The binder covered a patch on the proline dipeptidase PepQ from Mesomycoplasma where a strand runs through a short loop into a helix, with further loops lying alongside. Much of this surface is polar, and several glutamates give it negative charge.

The target sequence, which may be one domain of the protein, was: MKKTVVYEVNKSKFIPYFFNIETVEEINSIIQKIKKEHKKARHICYAYIINEQKMGFFDDGEPRGTAGKPLLCFLQLKKQMNSLIIVVRYFGGTKLGAGKLLRSYVKAASLII

The starting binder was an antibody Fv: VH: EVQLQQSGPELVKPGASVKISCKTSGYTSTNPYMYWVKQSLGKSLEWIGGNNLDTDYTTYKQFFKGKATLTVDKSSSTAYMELRSLTSEDSAVYYCARRASHDTRYILFWGQGTSVTVSS VL: DIVMTQSQKFMSTSVGDRVSVTCKSSQNVNKYLAWYQQKPGQSPKALIYSASNRVSGVPDHFTGSGSGTDFTLTISNVQSADLAEYFCQQYLDLPLTFGGGTKLEIK

Every structure and every change in binding described here came from a computational model judging predicted interfaces, and none was measured. Binder residues are marked HC (heavy chain) or LC (light chain), and unmarked residues belong to the target. Numbering runs sequentially along each chain instead of following an antibody scheme. Each trial was compared with the working design, meaning the best one up to that point.

## Trial 1: HC position 104

HC Thr104, in CDR-H3, had no stable contact with the target and was changed to Tyr. Upon this change, the complex was predicted to form about as readily. The new ring only grazed Asn82, while nearby HC His102 gained contact with Asn20 and a hydrogen bond to Gln80. These additions brought no clear benefit, and the starting binder remained the working design.

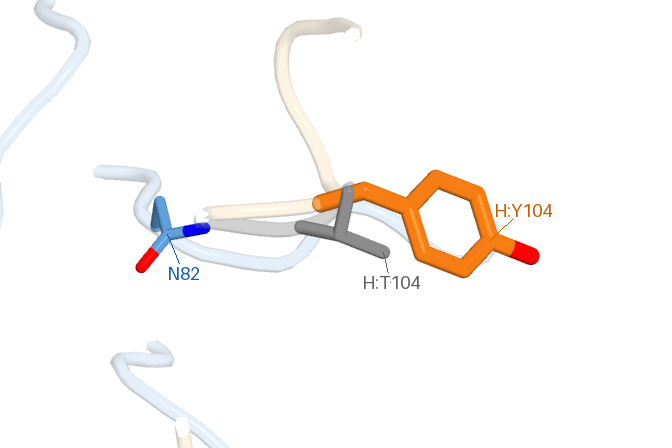
HC Thr104 to Tyr beside Asn82, with the old side chain in gray, the new one in orange and the target in blue. In every panel, a dashed line is a polar contact in that particular model; only those that persist from model to model count as bonds in the text.

## Trial 2: HC positions 32 and 33, LC position 30

Three changes came together: HC Pro32 to Asn, HC Tyr33 to Glu and LC Asn30 to Arg. In CDR-H1, the proline had rested against Asn20, and the tyrosine had lain along Asn20, Ile21 and Glu22, hydrogen bonding to the Glu22 backbone and to Glu26. LC Asn30, in CDR-L1, had hydrogen bonded to Glu52.

Adding these changes was expected to make binding much weaker, and they were dropped. The model could not place the variant reliably. Trading an aromatic ring for a negative charge near two glutamates was a plausible cause, though no single change could be blamed.

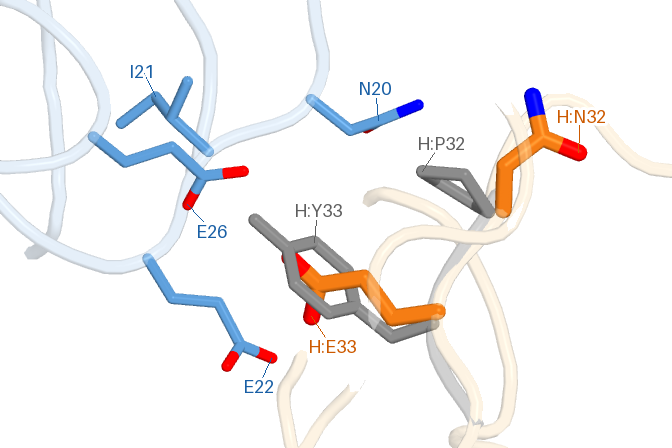
HC Tyr33 to Glu and HC Pro32 to Asn, laid onto the earlier design's pose near Asn20, Ile21, Glu22 and Glu26.

## Trial 3: HC positions 33 and 57, LC position 30

This trial combined HC Tyr33 to Ile, HC Tyr57 to Gly and LC Asn30 to Gln. HC Tyr57, in CDR-H2, had covered Glu25, Glu26 and Ser29 on the helix, and the other two residues had the contacts just described.

The variant was predicted to bind far less tightly than the working design and was discarded. No dependable binding arrangement emerged. Removing two rings at once probably cost much of the contact surface, but the three effects could not be separated.

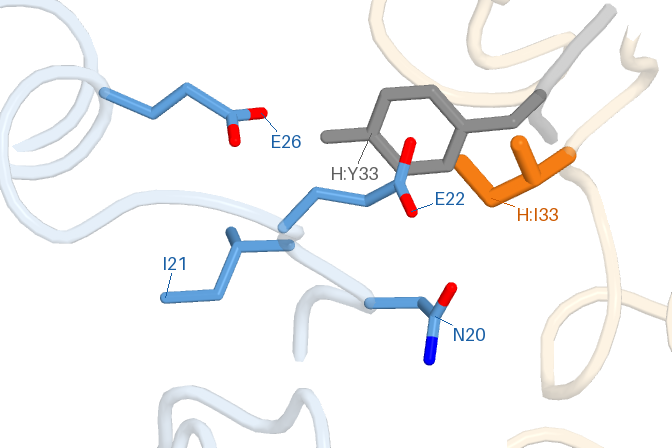
HC Tyr33 to Ile near Asn20, Ile21, Glu22 and Glu26.

## Trial 4: LC position 31

LC Lys31, a CDR-L1 residue with no lasting target contact, was changed to Asn. The modelled complex then formed more readily, and this variant became the working design. The asparagine did not engage the target either, so direct contacts did not explain the gain. An indirect effect on the loop was possible.

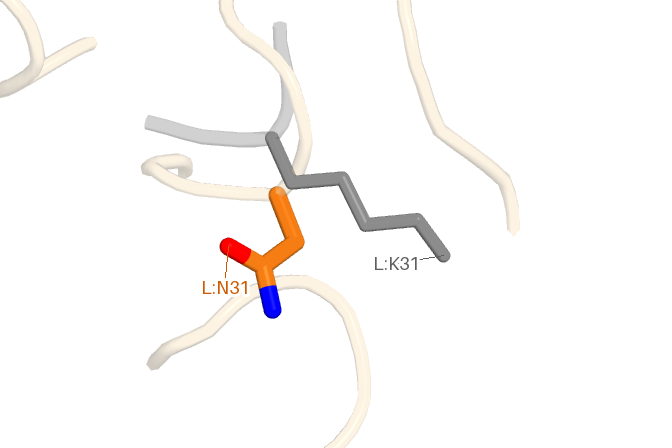
LC Lys31 to Asn, with no target residue close enough to be drawn.

## Trial 5: HC position 52

In the working design, HC Asn52 of CDR-H2 hydrogen bonded to both the Asn20 backbone and Glu26. It was changed to Arg. This was expected to weaken binding greatly, and the change was rejected. The model found no trustworthy fit. Although arginine can pair with glutamate, it was probably too long for a place where a short amide bridged two partners.

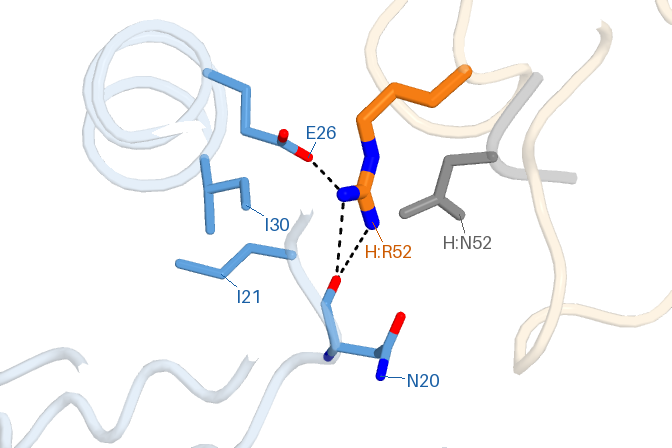
HC Asn52 to Arg among Asn20, Ile21, Glu26 and Ile30.

## Trial 6: HC position 52

The same bridge between Asn20 and Glu26 was altered by changing HC Asn52 to Asp. This variant was also predicted to bind far less tightly, with no reliable placement, and was set aside. Aspartate matches asparagine in size, but its side chain normally cannot donate a hydrogen bond, and its charge would face Glu26. The right size alone seemed insufficient.

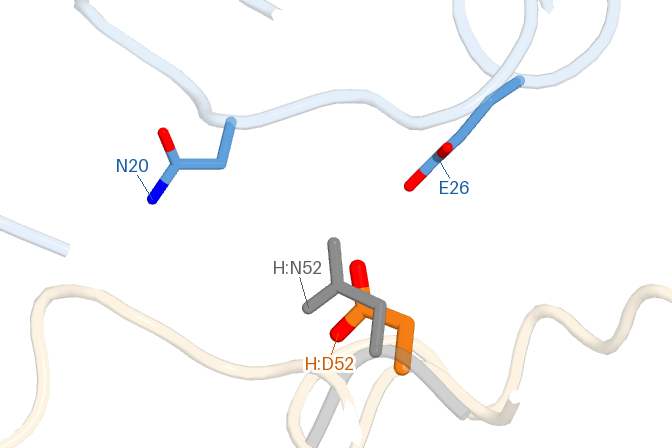
HC Asn52 to Asp beside Asn20 and Glu26.

## Trial 7: HC positions 57, 99 and 103

The changes were HC Tyr57 to Lys, HC Arg99 to Asn and HC Asp103 to Trp. The tyrosine had covered the helix, while in CDR-H3 the arginine had formed a salt bridge with Glu22 and the aspartate had leaned against Met81.

With these changes, the complex was predicted to form much less readily, so the working design stayed. The variant's position on the target was uncertain. The lost ring, the lost salt bridge and the added bulk could each have contributed.

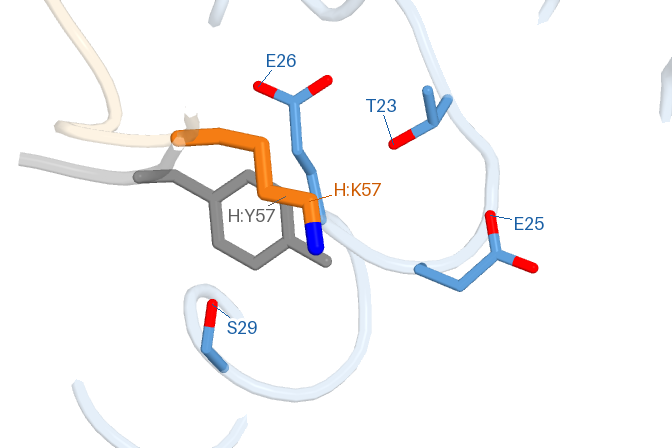
HC Tyr57 to Lys near Thr23, Glu25, Glu26 and Ser29.

## Trial 8: LC position 94

LC Leu94, which sat against Glu22 from CDR-L3, was changed to Arg. Adding this change was expected to make binding weaker, and it was not kept.

The arginine did form a salt bridge with Glu22 and also reached Thr23, and the HC Thr30 backbone gained a hydrogen bond to Asn20. However, HC Tyr57 lost Glu25, LC Tyr32 lost Glu52, and the LC Leu92 backbone lost its bond to Asn51. Glu22 already had a partner in HC Arg99, so a second arginine probably offered too little to pay for these disturbances.

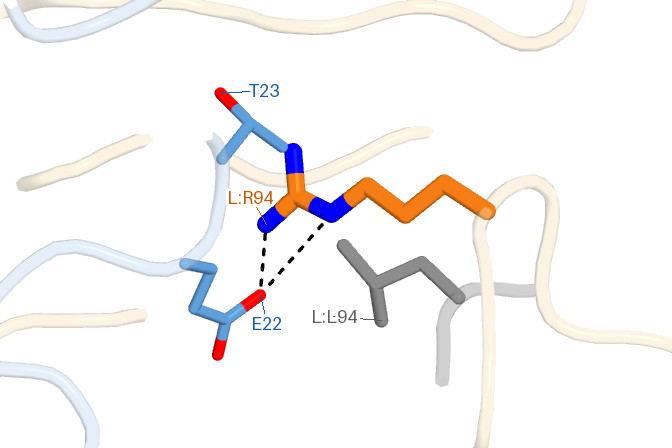
LC Leu94 to Arg beside Glu22 and Thr23.

## Trial 9: HC position 52

HC Asn52, still bonded to the Asn20 backbone and Glu26, was changed to Pro. The variant was predicted to bind less tightly than the working design, which was retained. Proline made no persistent contact, the HC Thr55 backbone lost a hydrogen bond to Lys33, and HC Tyr57 lost Ser29. Together, the three replacements suggested that this position needed a compact, neutral hydrogen bond donor.

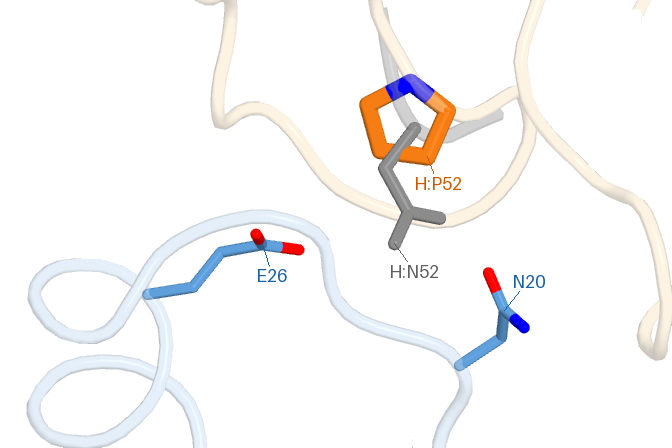
HC Asn52 to Pro near Asn20 and Glu26.

## Trial 10: HC positions 31, 100 and 105

This trial joined HC Asn31 to Ser in CDR-H1 with HC Ala100 to Gly and HC Arg105 to Met in CDR-H3. Of the old residues, only the arginine had a consistent contact, lying against Glu22. Upon these changes, the computed complex formed more readily, and all three entered the working design.

The serine brushed Asn20, the glycine stayed clear of the target, and the methionine kept the Glu22 contact. HC Tyr33 gained packing against Glu26 and LC Leu94 against Thr23, while LC Tyr32 lost its packing against Glu52. A positive charge appeared unnecessary at HC position 105, but the credit belonged to the group.

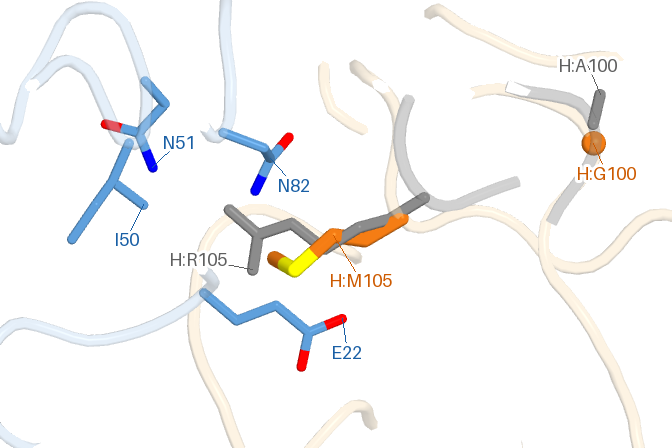
HC Arg105 to Met and HC Ala100 to Gly, with Glu22, Ile50, Asn51 and Asn82.

## Trial 11: HC position 35

HC Tyr35 in CDR-H1 both touched Glu22 and hydrogen bonded to it. Changing it to Phe removed only the hydroxyl. This was expected to weaken binding, and the tyrosine was kept. The phenylalanine still met Glu22 but could not hydrogen bond, and HC Tyr33 lost its hold on Asn20 and its bond to the Glu22 backbone. The hydroxyl probably helped position this whole stretch of the target.

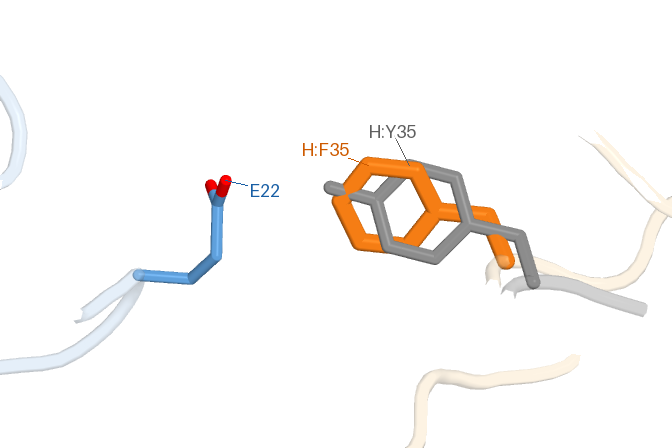
HC Tyr35 to Phe beside Glu22.

## Trial 12: HC position 33

HC Tyr33 was changed to Trp. By then it lay against Asn20, Ile21, Glu22 and Glu26, hydrogen bonding to Glu26 and to the backbones of Asn20 and Glu22. The variant was predicted to bind less tightly and was not carried forward.

Tryptophan touched only Glu22 and Glu26 and made none of those bonds. HC Arg99 gained Asn82 and HC Met105 gained Met81, but HC Tyr57 lost Ser29, HC His102 lost a bond to Asn20, and HC Asp103 lost its packing against Met81. A larger ring apparently could not reproduce tyrosine's combination of shape and hydrogen bonding.

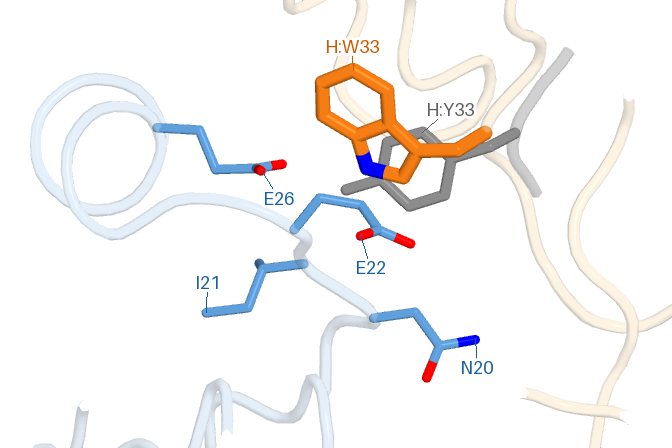
HC Tyr33 to Trp near Asn20, Ile21, Glu22 and Glu26.

## Trial 13: HC position 57

HC Tyr57, resting on Glu25, Glu26 and Ser29, was changed to Phe. The complex was predicted to form about as readily, so the working design stood. Phenylalanine kept the same helix contacts, although LC Leu94 lost Thr23. Unlike at HC position 35, the ring seemed to do the work without needing a hydroxyl.

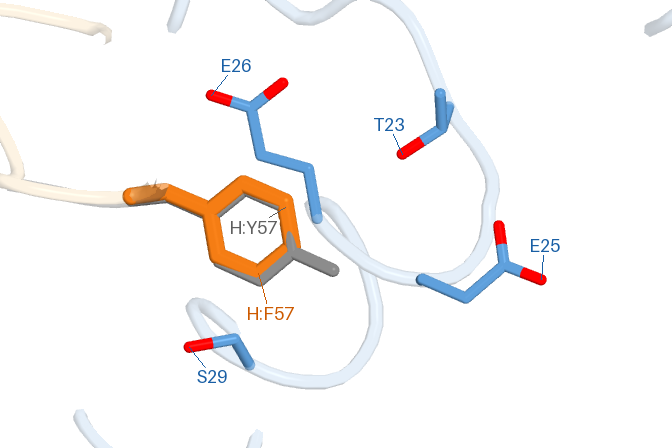
HC Tyr57 to Phe near Thr23, Glu25, Glu26 and Ser29.

## Trial 14: HC position 104

HC Thr104, now lightly touching Asn82, was again changed to Tyr. In this background the change was expected to make binding tighter, and it joined the working design. The tyrosine had no stable target contact, but neighbouring HC Met105 gained Asn82, while HC Arg99 lost a hydrogen bond to Asn20. The benefit may have come from reshaping CDR-H3. The contrast with trial 1 suggested that it depended on changes adopted in between.

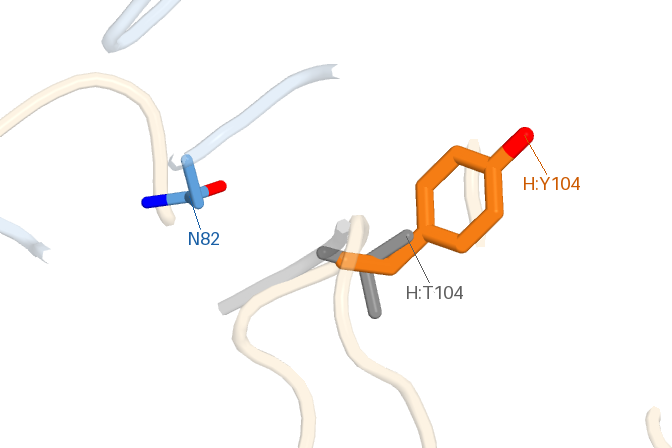
HC Thr104 to Tyr near Asn82.

## Trial 15: LC position 32

LC Tyr32, in CDR-L1, lay against Asn51 and hydrogen bonded to the Glu52 backbone. It was changed to Trp. The variant was predicted to bind less tightly than the working design and was dropped. Tryptophan touched Asn51, Glu52 and Met81 and hydrogen bonded to Glu52, but HC Tyr57 lost Glu25 and HC Met105 lost Asn82. The extra bulk may have improved the local fit while shifting the heavy chain's seating.

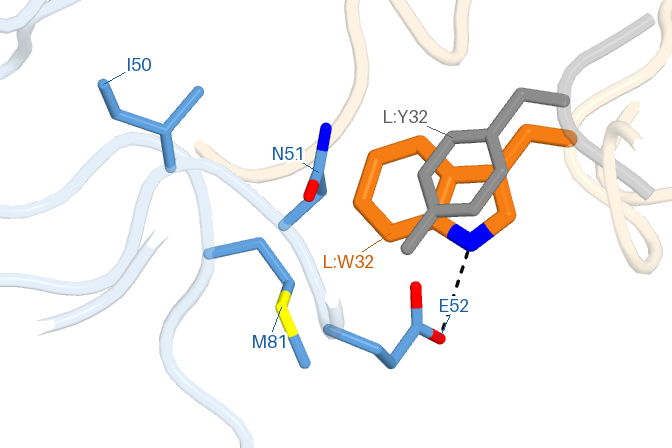
LC Tyr32 to Trp among Ile50, Asn51, Glu52 and Met81.

## Trial 16: HC position 31

HC Ser31, which now hydrogen bonded to Asn20, was changed to Arg. The modelled complex formed far less readily, and the serine stayed. The arginine bonded to the Met81 backbone instead, and new hydrogen bonds joined the HC Thr30 backbone to Asn20 and HC Arg99 to Asn82. Meanwhile, HC Tyr33 lost Asn20 and Ile21. The long side chain probably pulled CDR-H1 away from its close fit.

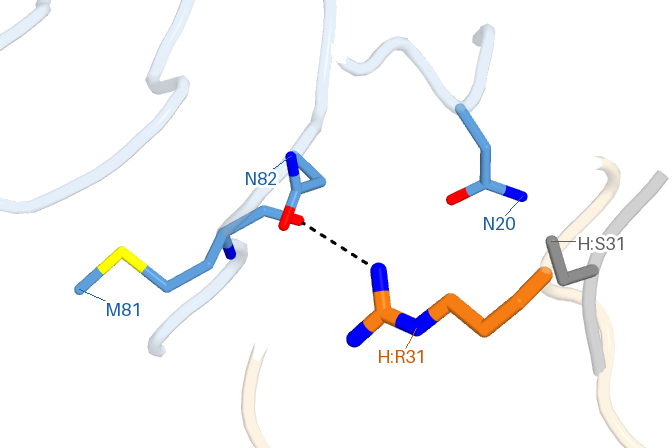
HC Ser31 to Arg near Asn20, Met81 and Asn82.

## What the predictions favor

The best design came from trial 14 and carried LC Lys31 to Asn, HC Asn31 to Ser, HC Ala100 to Gly, HC Thr104 to Tyr and HC Arg105 to Met. It was predicted to bind far better than the starting binder, with moderate confidence in the modelled interface.

Its sequence was: VH: EVQLQQSGPELVKPGASVKISCKTSGYTSTSPYMYWVKQSLGKSLEWIGGNNLDTDYTTYKQFFKGKATLTVDKSSSTAYMELRSLTSEDSAVYYCARRGSHDYMYILFWGQGTSVTVSS VL: DIVMTQSQKFMSTSVGDRVSVTCKSSQNVNNYLAWYQQKPGQSPKALIYSASNRVSGVPDHFTGSGSGTDFTLTISNVQSADLAEYFCQQYLDLPLTFGGGTKLEIK

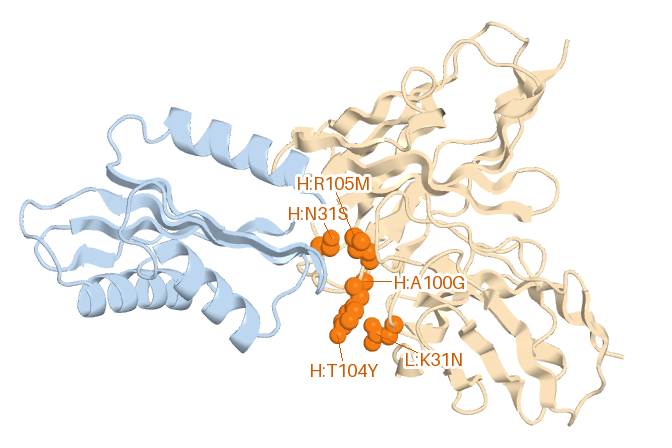
The whole final complex, with the target in pale blue, the binder in pale orange and the side chains that differ from the start as orange spheres.

The predictions favored a binder that gripped Asn20, Glu22 and Glu26 with precisely placed hydrogen bonds. That meant tyrosines at HC positions 33 and 35, the short amide of HC Asn52 and a small polar residue at HC position 31. HC Arg99 supplied the salt bridge to Glu22, though it was never changed alone. On the helix, either Tyr or Phe served at HC position 57. Around this core, HC His102, HC Asp103 and HC Met105 reached Met81 and Asn82, while LC Tyr32, LC Leu92 and LC Asp93 held the stretch from Asn51 to Lys54.

The predictions disfavored a negative charge facing Glu26, tryptophan in place of HC Tyr33 or LC Tyr32, and arginine at HC positions 31 and 52 or LC position 94, despite the target's glutamates. They favored leaving the central hydrogen bonds intact and adjusting the loop residues around them.